Target, dihydroneopterin aldolase: MDIVYIRGLMIETTIGIHDWEKKIRRPVILDIEMASDIARAAATDRIEEALDYNAVTKRLTQEVSANRFELVETLAERCAAILRDEHGVPWVRLSLNKPGAVGEGVDVGVVIERGTKPD

Starting minibinder, 93 residues: GNGSGGNLNLSPKEQEAIVLYNKNLFDGIVEHKLDGETEDAKQAKEALKKQIEIYKDYIDMEEIRKHFKEKLAEYKGEGAEELYEDEKEVLSQ

Predicted starting complex, target first:
Amino acid sequence: MDIVYIRGLMIETTIGIHDWEKKIRRPVILDIEMASDIARAAATDRIEEALDYNAVTKRLTQEVSANRFELVETLAERCAAILRDEHGVPWVRLSLNKPGAVGEGVDVGVVIERGTKPD
Amino acid sequence: GNGSGGNLNLSPKEQEAIVLYNKNLFDGIVEHKLDGETEDAKQAKEALKKQIEIYKDYIDMEEIRKHFKEKLAEYKGEGAEELYEDEKEVLSQ
Repeated sequence: MDIVYIRGLMIETTIGIHDWEKKIRRPVILDIEMASDIARAAATDRIEEALDYNAVTKRLTQEVSANRFELVETLAERCAAILRDEHGVPWVRLSLNKPGAVGEGVDVGVVIERGTKPD
Repeated sequence: GNGSGGNLNLSPKEQEAIVLYNKNLFDGIVEHKLDGETEDAKQAKEALKKQIEIYKDYIDMEEIRKHFKEKLAEYKGEGAEELYEDEKEVLSQ
């Protein structure tokens, strides 16, 4: 299965359950793996046959930065839904990292997998 | 530089993100003082102190100190020096 990936996509948003967190924008980091038929795109060398990662990046940044979230789970689910429903991605694995979220130096985030891997 | 016995393994992108978060925390704390805040400002200030204590040996502290200094120079409200002294004490390590 072929993968197109985006790594290190940093987006500022409002995220957290505490009242003070809702008043401060903070960065999250997305790492995204998307199933895509690379051979089909390569056969024509046309963007219409490829997964447009520039459009994906712009759309996710727009959605995440313009909204408020309490839970990382909600943010991750929203991003996965955009990839599958708006960009036709049949399978996505998405990692959402909230650096510095826990005051113990613990790395906190979620990894979700959605859709069905093509054969 | 990084030898304080910590076990943090931060990517360059994570380091950049934590620096940005610390800048935003400070900005929010200053703006809360301007709005006459009480509890939210205290919690954000405590979060910032914990951030610096944990991450100071792993991130670009000079960029953070520069940002704090520039933000305070723009801010002329009551209580700015008290906030600056608390954070300055943490940052002077």

The site on the target comprised a strand surface (Met10, Glu12, Pro27, Ile29), a helix bearing Asp19, Trp20 and Lys23, and a glycine-rich loop from Pro99 to Asp107. The binder's first helix lay across the strands, while its second faced the target's helix and loop. None of these binders was made or assayed, so all structures and outcomes are computed predictions.

## Trial 1: positions 25 and 51

Asparagine in place of Leu25, with histidine in place of Gln51, was predicted to destabilize the complex. His51 preserved the hydrogen bond to the backbone of target Gly100, but Asn25 touched only target Ile24, whereas leucine had also reached Trp20. Losing that nonpolar contact may have mattered, although neither mutation was tried alone.

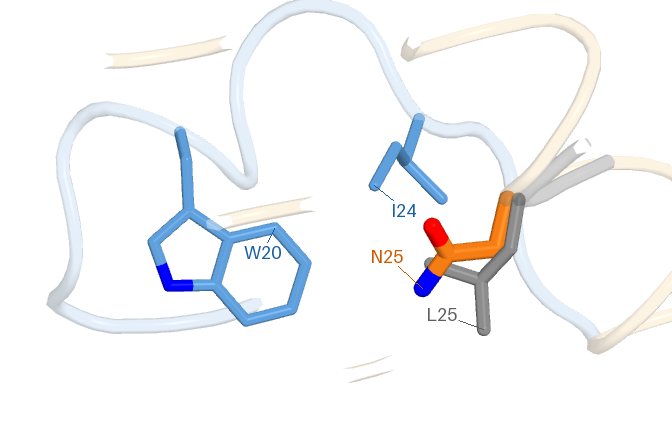
Asparagine in place of Leu25 near target Trp20 and Ile24, with the old side chain gray, the new one orange and target residues blue. Dashes in these pictures mark polar contacts in a single prediction; the text follows the consensus of the predictions, so the two can differ.

## Trial 2: position 54

Lysine in place of Ile54, in the second helix, left predicted stability about the same. Isoleucine had rested against target Gly103 and Glu104, while lysine hydrogen-bonded to the backbone of Gly105. The exchange seemed roughly even, and the starting design remained the current lead.

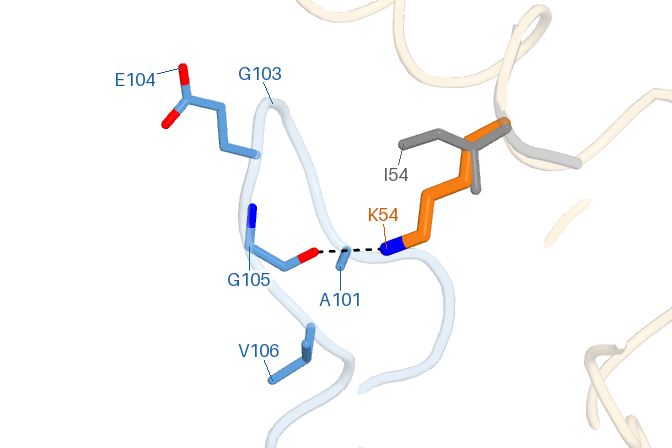
Lysine in place of Ile54, beside target Gly103, Glu104 and Gly105.

## Trial 3: positions 21 and 55

Arginine in place of Tyr21 and serine in place of Tyr55 were together predicted to destabilize the complex severely. No reliable binding arrangement emerged. Tyr21 had lain against target Arg26 and Pro27, and Tyr55 against Gly100. Removing both rings, and introducing a positive charge near Arg26, could each have contributed.

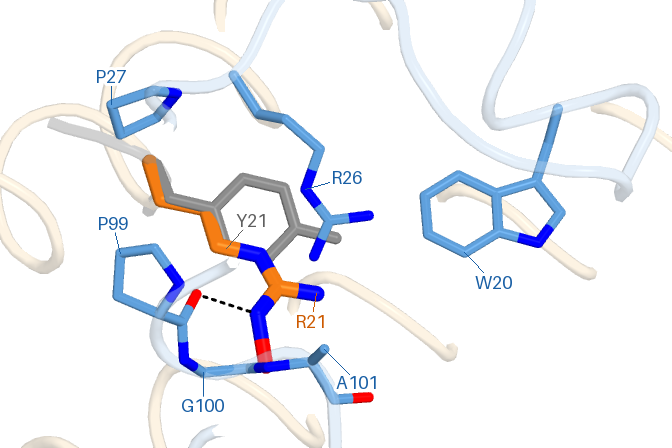
Arginine in place of Tyr21, with target Arg26, Pro27 and Pro99.

## Trial 4: position 64

With valine in place of Ile64, predicted stability was essentially unchanged. This third-helix position made no persistent target contact with either side chain, so a neutral result was unsurprising. Ile64 stayed.

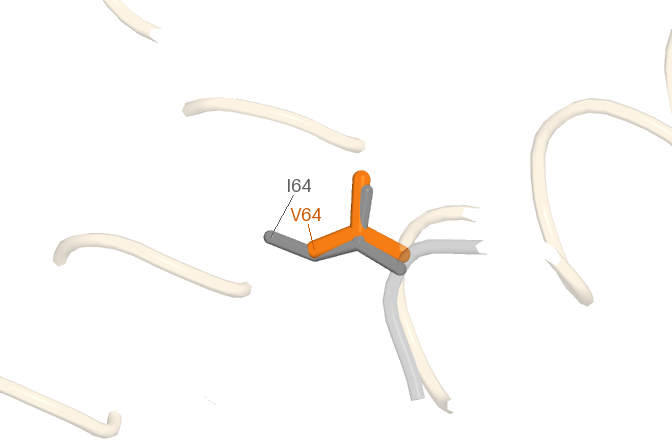
Valine in place of Ile64, with no target residue near enough to draw.

## Trial 5: position 47

Lysine in place of Ala47 was predicted to stabilize the complex. Like alanine, it touched target Trp20, but it also hydrogen-bonded to the backbone of Gly100 and Ala101. Lysine's hydrocarbon stem can lie along a ring while its amino group reaches backbone carbonyls, which plausibly explained the gain.

Nearby, binder His32 gained a hydrogen bond to the backbone of target Trp20, and binder Glu37 replaced Asp40 in a salt bridge with target Lys23. This variant became the current lead.

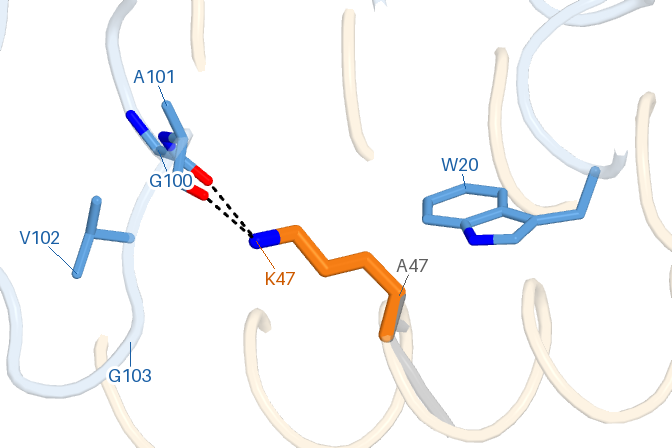
Lysine in place of Ala47, with target Trp20, Gly100 and Ala101.

## Trial 6: positions 37 and 44

Asparagine in place of both Glu37 and Ala44 was predicted to destabilize the complex greatly. At loop position 37, the neutral amide could not sustain the salt bridge to target Lys23. Ala44 had sat against target Trp20, which Asn44 only grazed, and binder Leu25 lost hold of target Trp20 and Ile24. Lost charge pairing, disturbed packing or both may have been responsible.

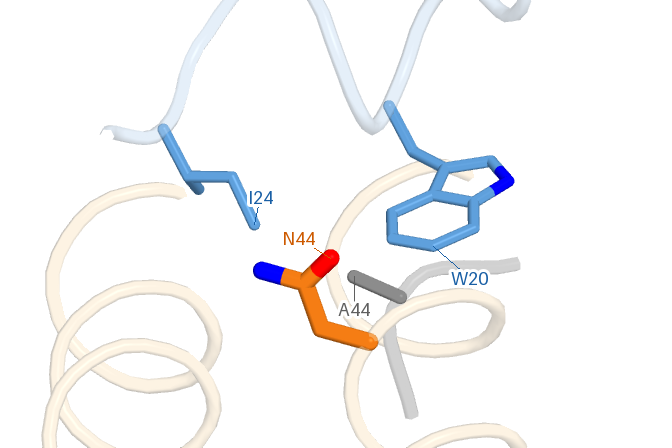
Asparagine in place of Ala44, near target Trp20 and Ile24.

## Trial 7: position 17

Lysine in place of Ala17 was predicted to destabilize the complex sharply, and the binder had no dependable placement. Alanine had nestled from the first helix against target Pro27 and Pro99. A long, charged side chain probably found neither room nor a polar partner between those rings.

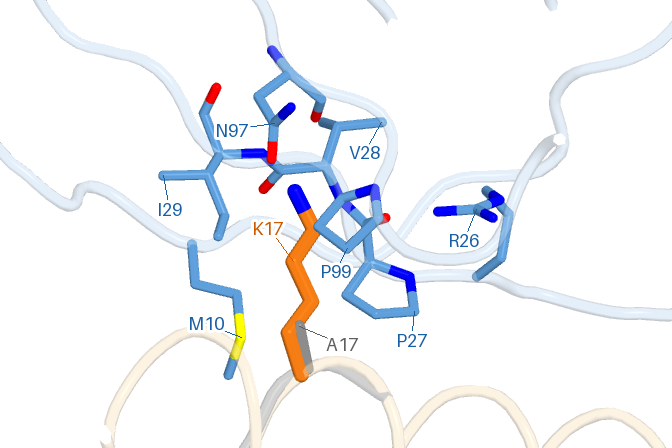
Lysine in place of Ala17, overlaid on the current lead's pose near target Pro27, Ile29 and Pro99.

## Trial 8: position 21

Serine in place of Tyr21 was predicted to destabilize the complex. It still touched target Pro27 but no longer reached Arg26, and binder Gln51 lost its hydrogen bond and packing with target Gly100. The broad tyrosine ring apparently provided coverage that a small side chain could not.

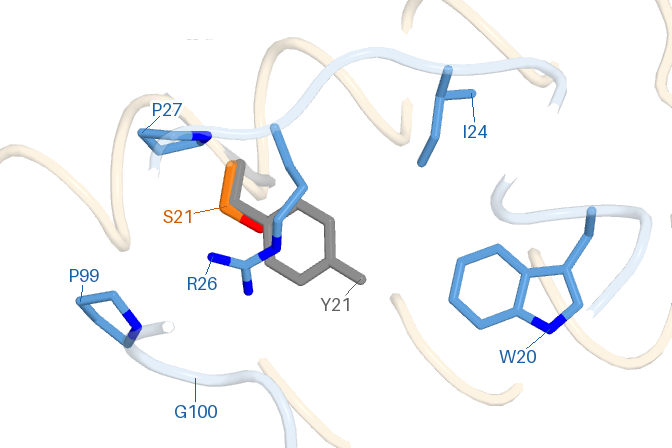
Serine in place of Tyr21, near target Arg26, Pro27 and Gly100.

## Trial 9: positions 13 and 18

For alanine in place of Lys13 with leucine in place of Ile18, the prediction was a large destabilization, with no convincing bound arrangement. Lys13 had stretched across target Gly8, Met10 and Ile29, while Ile18 had touched Pro99. Shortening the former and reshaping the latter may have unseated the first helix, but their effects could not be separated.

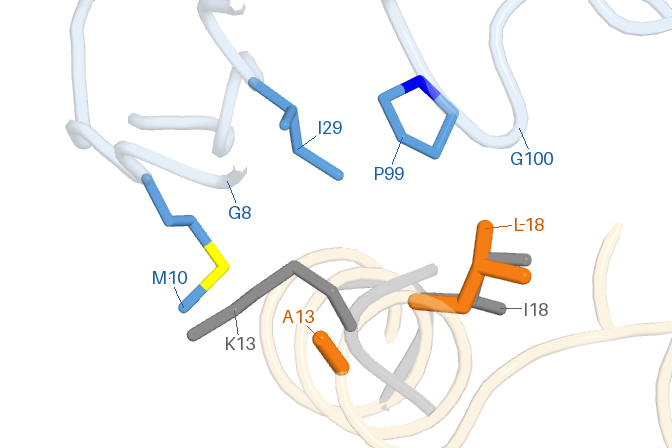
Alanine in place of Lys13 and leucine in place of Ile18, overlaid on the current lead's pose near target Gly8, Met10, Ile29 and Pro99.

## Trial 10: position 17

Methionine in place of Ala17 was predicted to destabilize the complex substantially. It kept alanine's contacts with target Pro27 and Pro99 and added Met10 and Ile29. However, binder Lys13 lost both of those added partners, and binder Glu16 lost target Met10. Because uncharged methionine fared poorly, as lysine had, size seemed the shared problem.

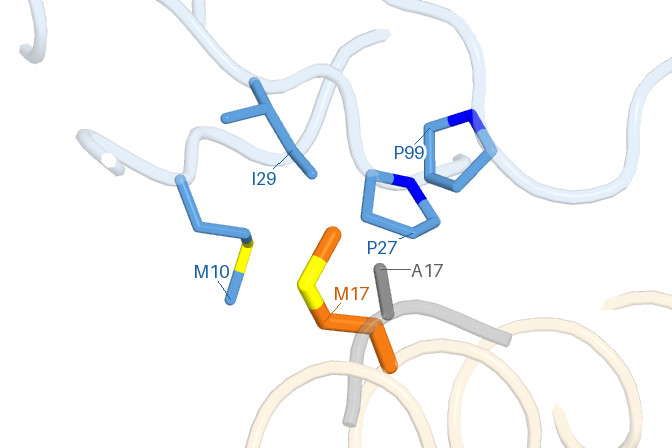
Methionine in place of Ala17, among target Met10, Pro27, Ile29 and Pro99.

## Trial 11: position 47

Leucine in place of Lys47 was predicted to destabilize the complex. Contact with target Trp20 survived, but leucine's side chain could not hydrogen-bond to Gly100 or Ala101. Binder His32 and Asp35 also lost their interactions with the target's helix. The comparison suggested that lysine's amino group offered something beyond added bulk.

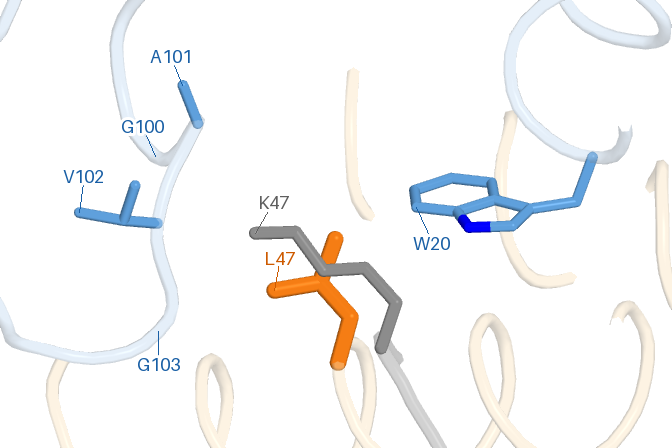
Leucine in place of Lys47, with target Trp20, Gly100 and Ala101.

## Trial 12: positions 24 and 54

Phenylalanine in place of Asn24, combined with tyrosine in place of Ile54, was predicted to destabilize the complex severely and gave no trustworthy binding geometry. Asn24 had hydrogen-bonded to target Glu12 and the backbone of Arg25, which a phenyl ring cannot do. Tyrosine may also have crowded the target loop at Gly103 and Glu104, so the cause remained uncertain.

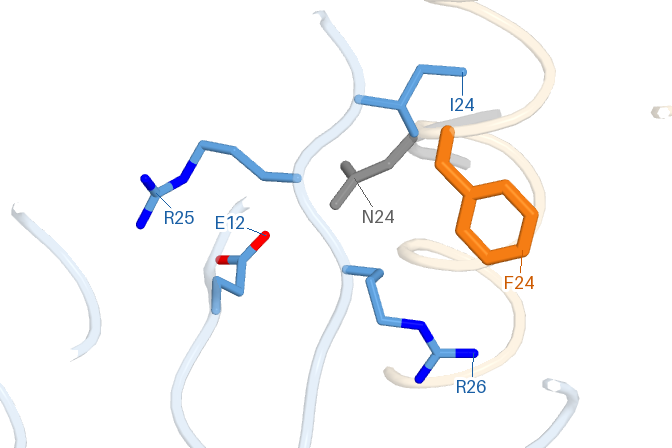
Phenylalanine in place of Asn24, overlaid on the current lead's pose near target Glu12 and Arg25.

## Trial 13: positions 43 and 77

Glutamate in place of Gln43 and aspartate in place of Gly77 made no appreciable difference to predicted stability. Glutamate, similar to glutamine in shape, retained both the hydrogen bond and the packing with target Trp20. Loop position 77 had no lasting target contact before or after. Neither mutation was kept.

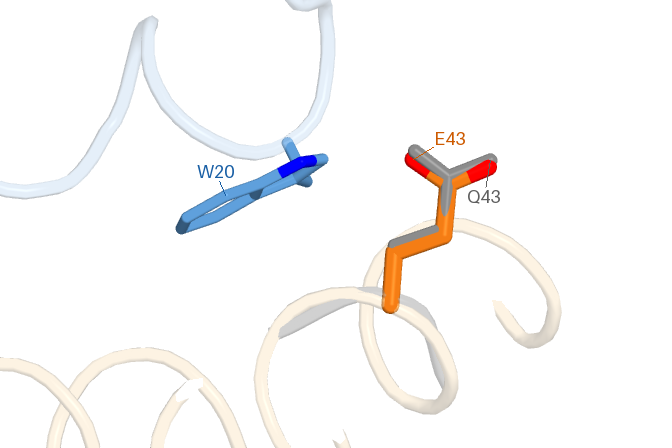
Glutamate in place of Gln43, beside target Trp20.

## Trial 14: positions 24 and 47

Isoleucine in place of both Asn24 and Lys47 was predicted to destabilize the complex greatly. The new side chains still leaned on target Arg25 and Trp20, respectively, but the hydrogen bonds to Glu12, Arg25, Gly100 and Ala101 disappeared. Nonpolar contact alone appeared a poor substitute, though each position's share of the loss was unknown.

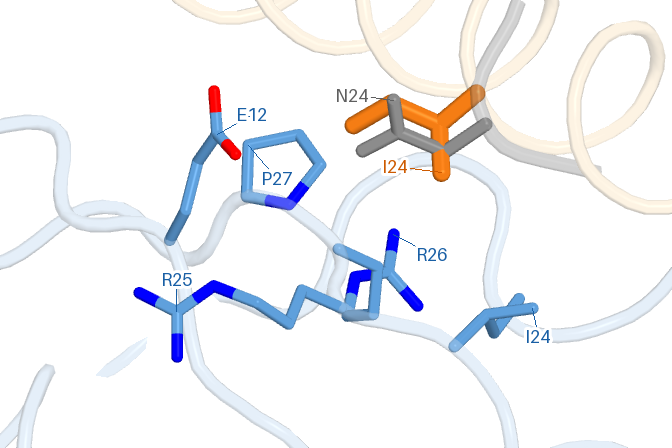
Isoleucine in place of Asn24, near target Glu12 and Arg25.

## Trial 15: position 20

Glutamate in place of Leu20 was predicted to destabilize the complex. Leucine had rested on target Glu12 and Pro27. Glutamate kept the proline contact but brought its negative charge close to Glu12, making repulsion a likely explanation. Farther away, binder Asp40 replaced Asp35 and Glu37 as the salt-bridge partner of target Lys23.

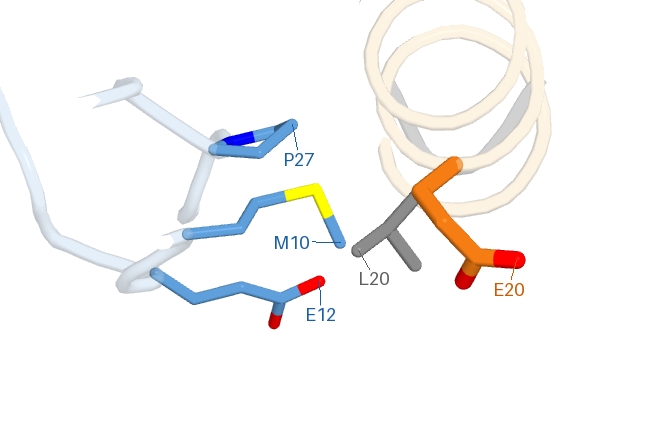
Glutamate in place of Leu20, with target Met10, Glu12 and Pro27.

## Trial 16: positions 32 and 35

Lysine in place of His32, with glutamine in place of Asp35, brought a large predicted destabilization and left the binder's placement unresolved. His32 had hydrogen-bonded to the backbone of target Trp20 and touched Lys23, with which binder Asp35 had formed a salt bridge. Adding a positive charge while removing a negative one may have repelled that target lysine.

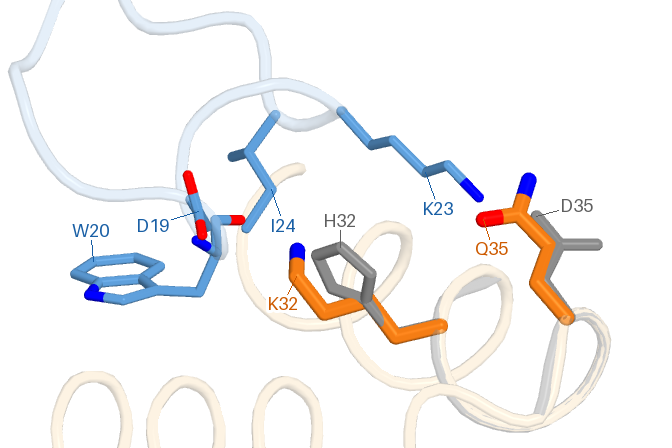
Lysine in place of His32 and glutamine in place of Asp35, overlaid on the current lead's pose near target Trp20 and Lys23.

## Trial 17: positions 32 and 40

Methionine in place of His32 and leucine in place of Asp40 were together predicted to stabilize the complex. Met32 gave up histidine's hydrogen bond but settled against target Trp20, Lys23 and Ile24. Leu40 kept aspartate's contacts with target Asp19 and Trp20, added Lys23, and removed a negative charge beside Asp19.

Nonpolar packing around the target's helix seemed to outweigh the lost polar contacts, including binder Asp35's salt bridge, although neither mutation could be credited individually. Both entered the current lead.

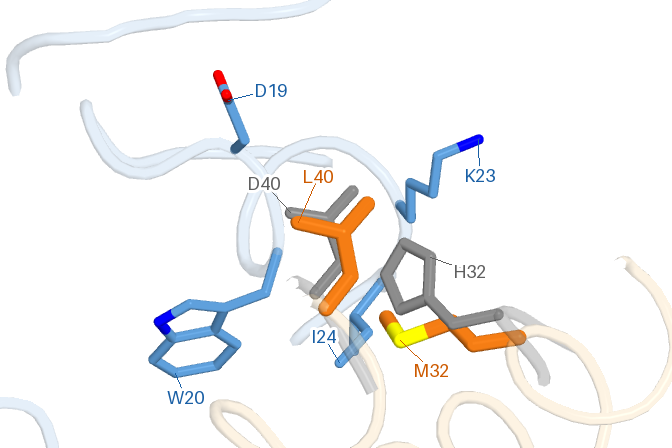
Methionine in place of His32 and leucine in place of Asp40, around target Asp19, Trp20, Lys23 and Ile24.

## Trial 18: position 17

Lysine in place of Ala17, now in the updated lead, was predicted to destabilize the complex sharply. Like alanine here, it touched target Pro27 and Ile29, but it traded Pro99 for Met10. Binder Lys13 lost target Met10 and Ile29, as it had with methionine at position 17, again suggesting crowding.

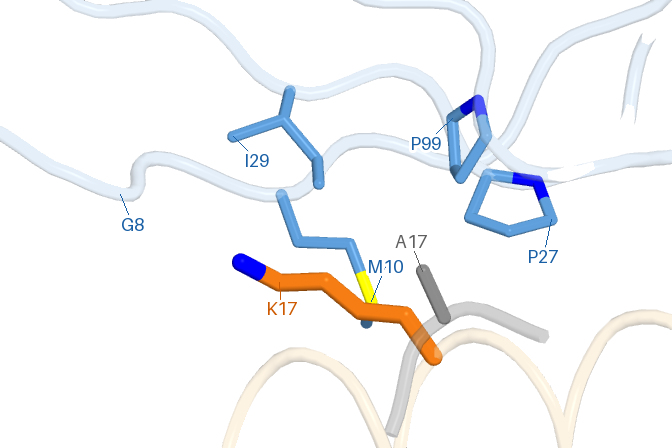
Lysine in place of Ala17, among target Met10, Pro27, Ile29 and Pro99.

## The resulting design

The best design came from trial 17 and carried Met32, Leu40 and Lys47. Its complex was confidently modelled and predicted to be far more stable than the starting one.

Final sequence: GNGSGGNLNLSPKEQEAIVLYNKNLFDGIVEMKLDGETELAKQAKEKLKKQIEIYKDYIDMEEIRKHFKEKLAEYKGEGAEELYEDEKEVLSQ

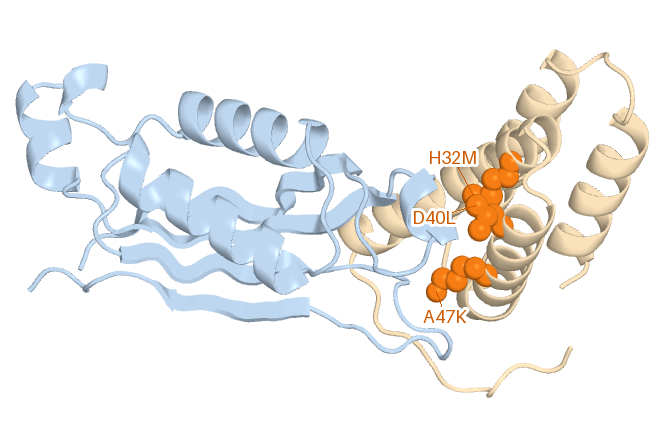
The whole final complex, with the target pale blue, the binder pale orange and side chains that differ from the start as orange spheres.

Along the target's strands, the predictions favored small Ala17, uncharged Leu20 and aromatic Tyr21 on the binder. Paired mutations also supported, less directly, a long side chain at position 13 and hydrogen-bonding Asn24.

Around target Trp20 and Lys23, they favored nonpolar Met32 and Leu40 together, with Leu25, Ala44 and acidic Glu37 retained, again on evidence from pairs. Position 47 was best served by lysine, which linked target Trp20 to the backbone of Gly100 and Ala101. Positions 43, 54 and 64 tolerated some variation.

The predictions argued against bulk at position 17, a negative charge facing target Glu12, purely nonpolar replacements for Lys47 and, more tentatively, added positive charge near target Lys23.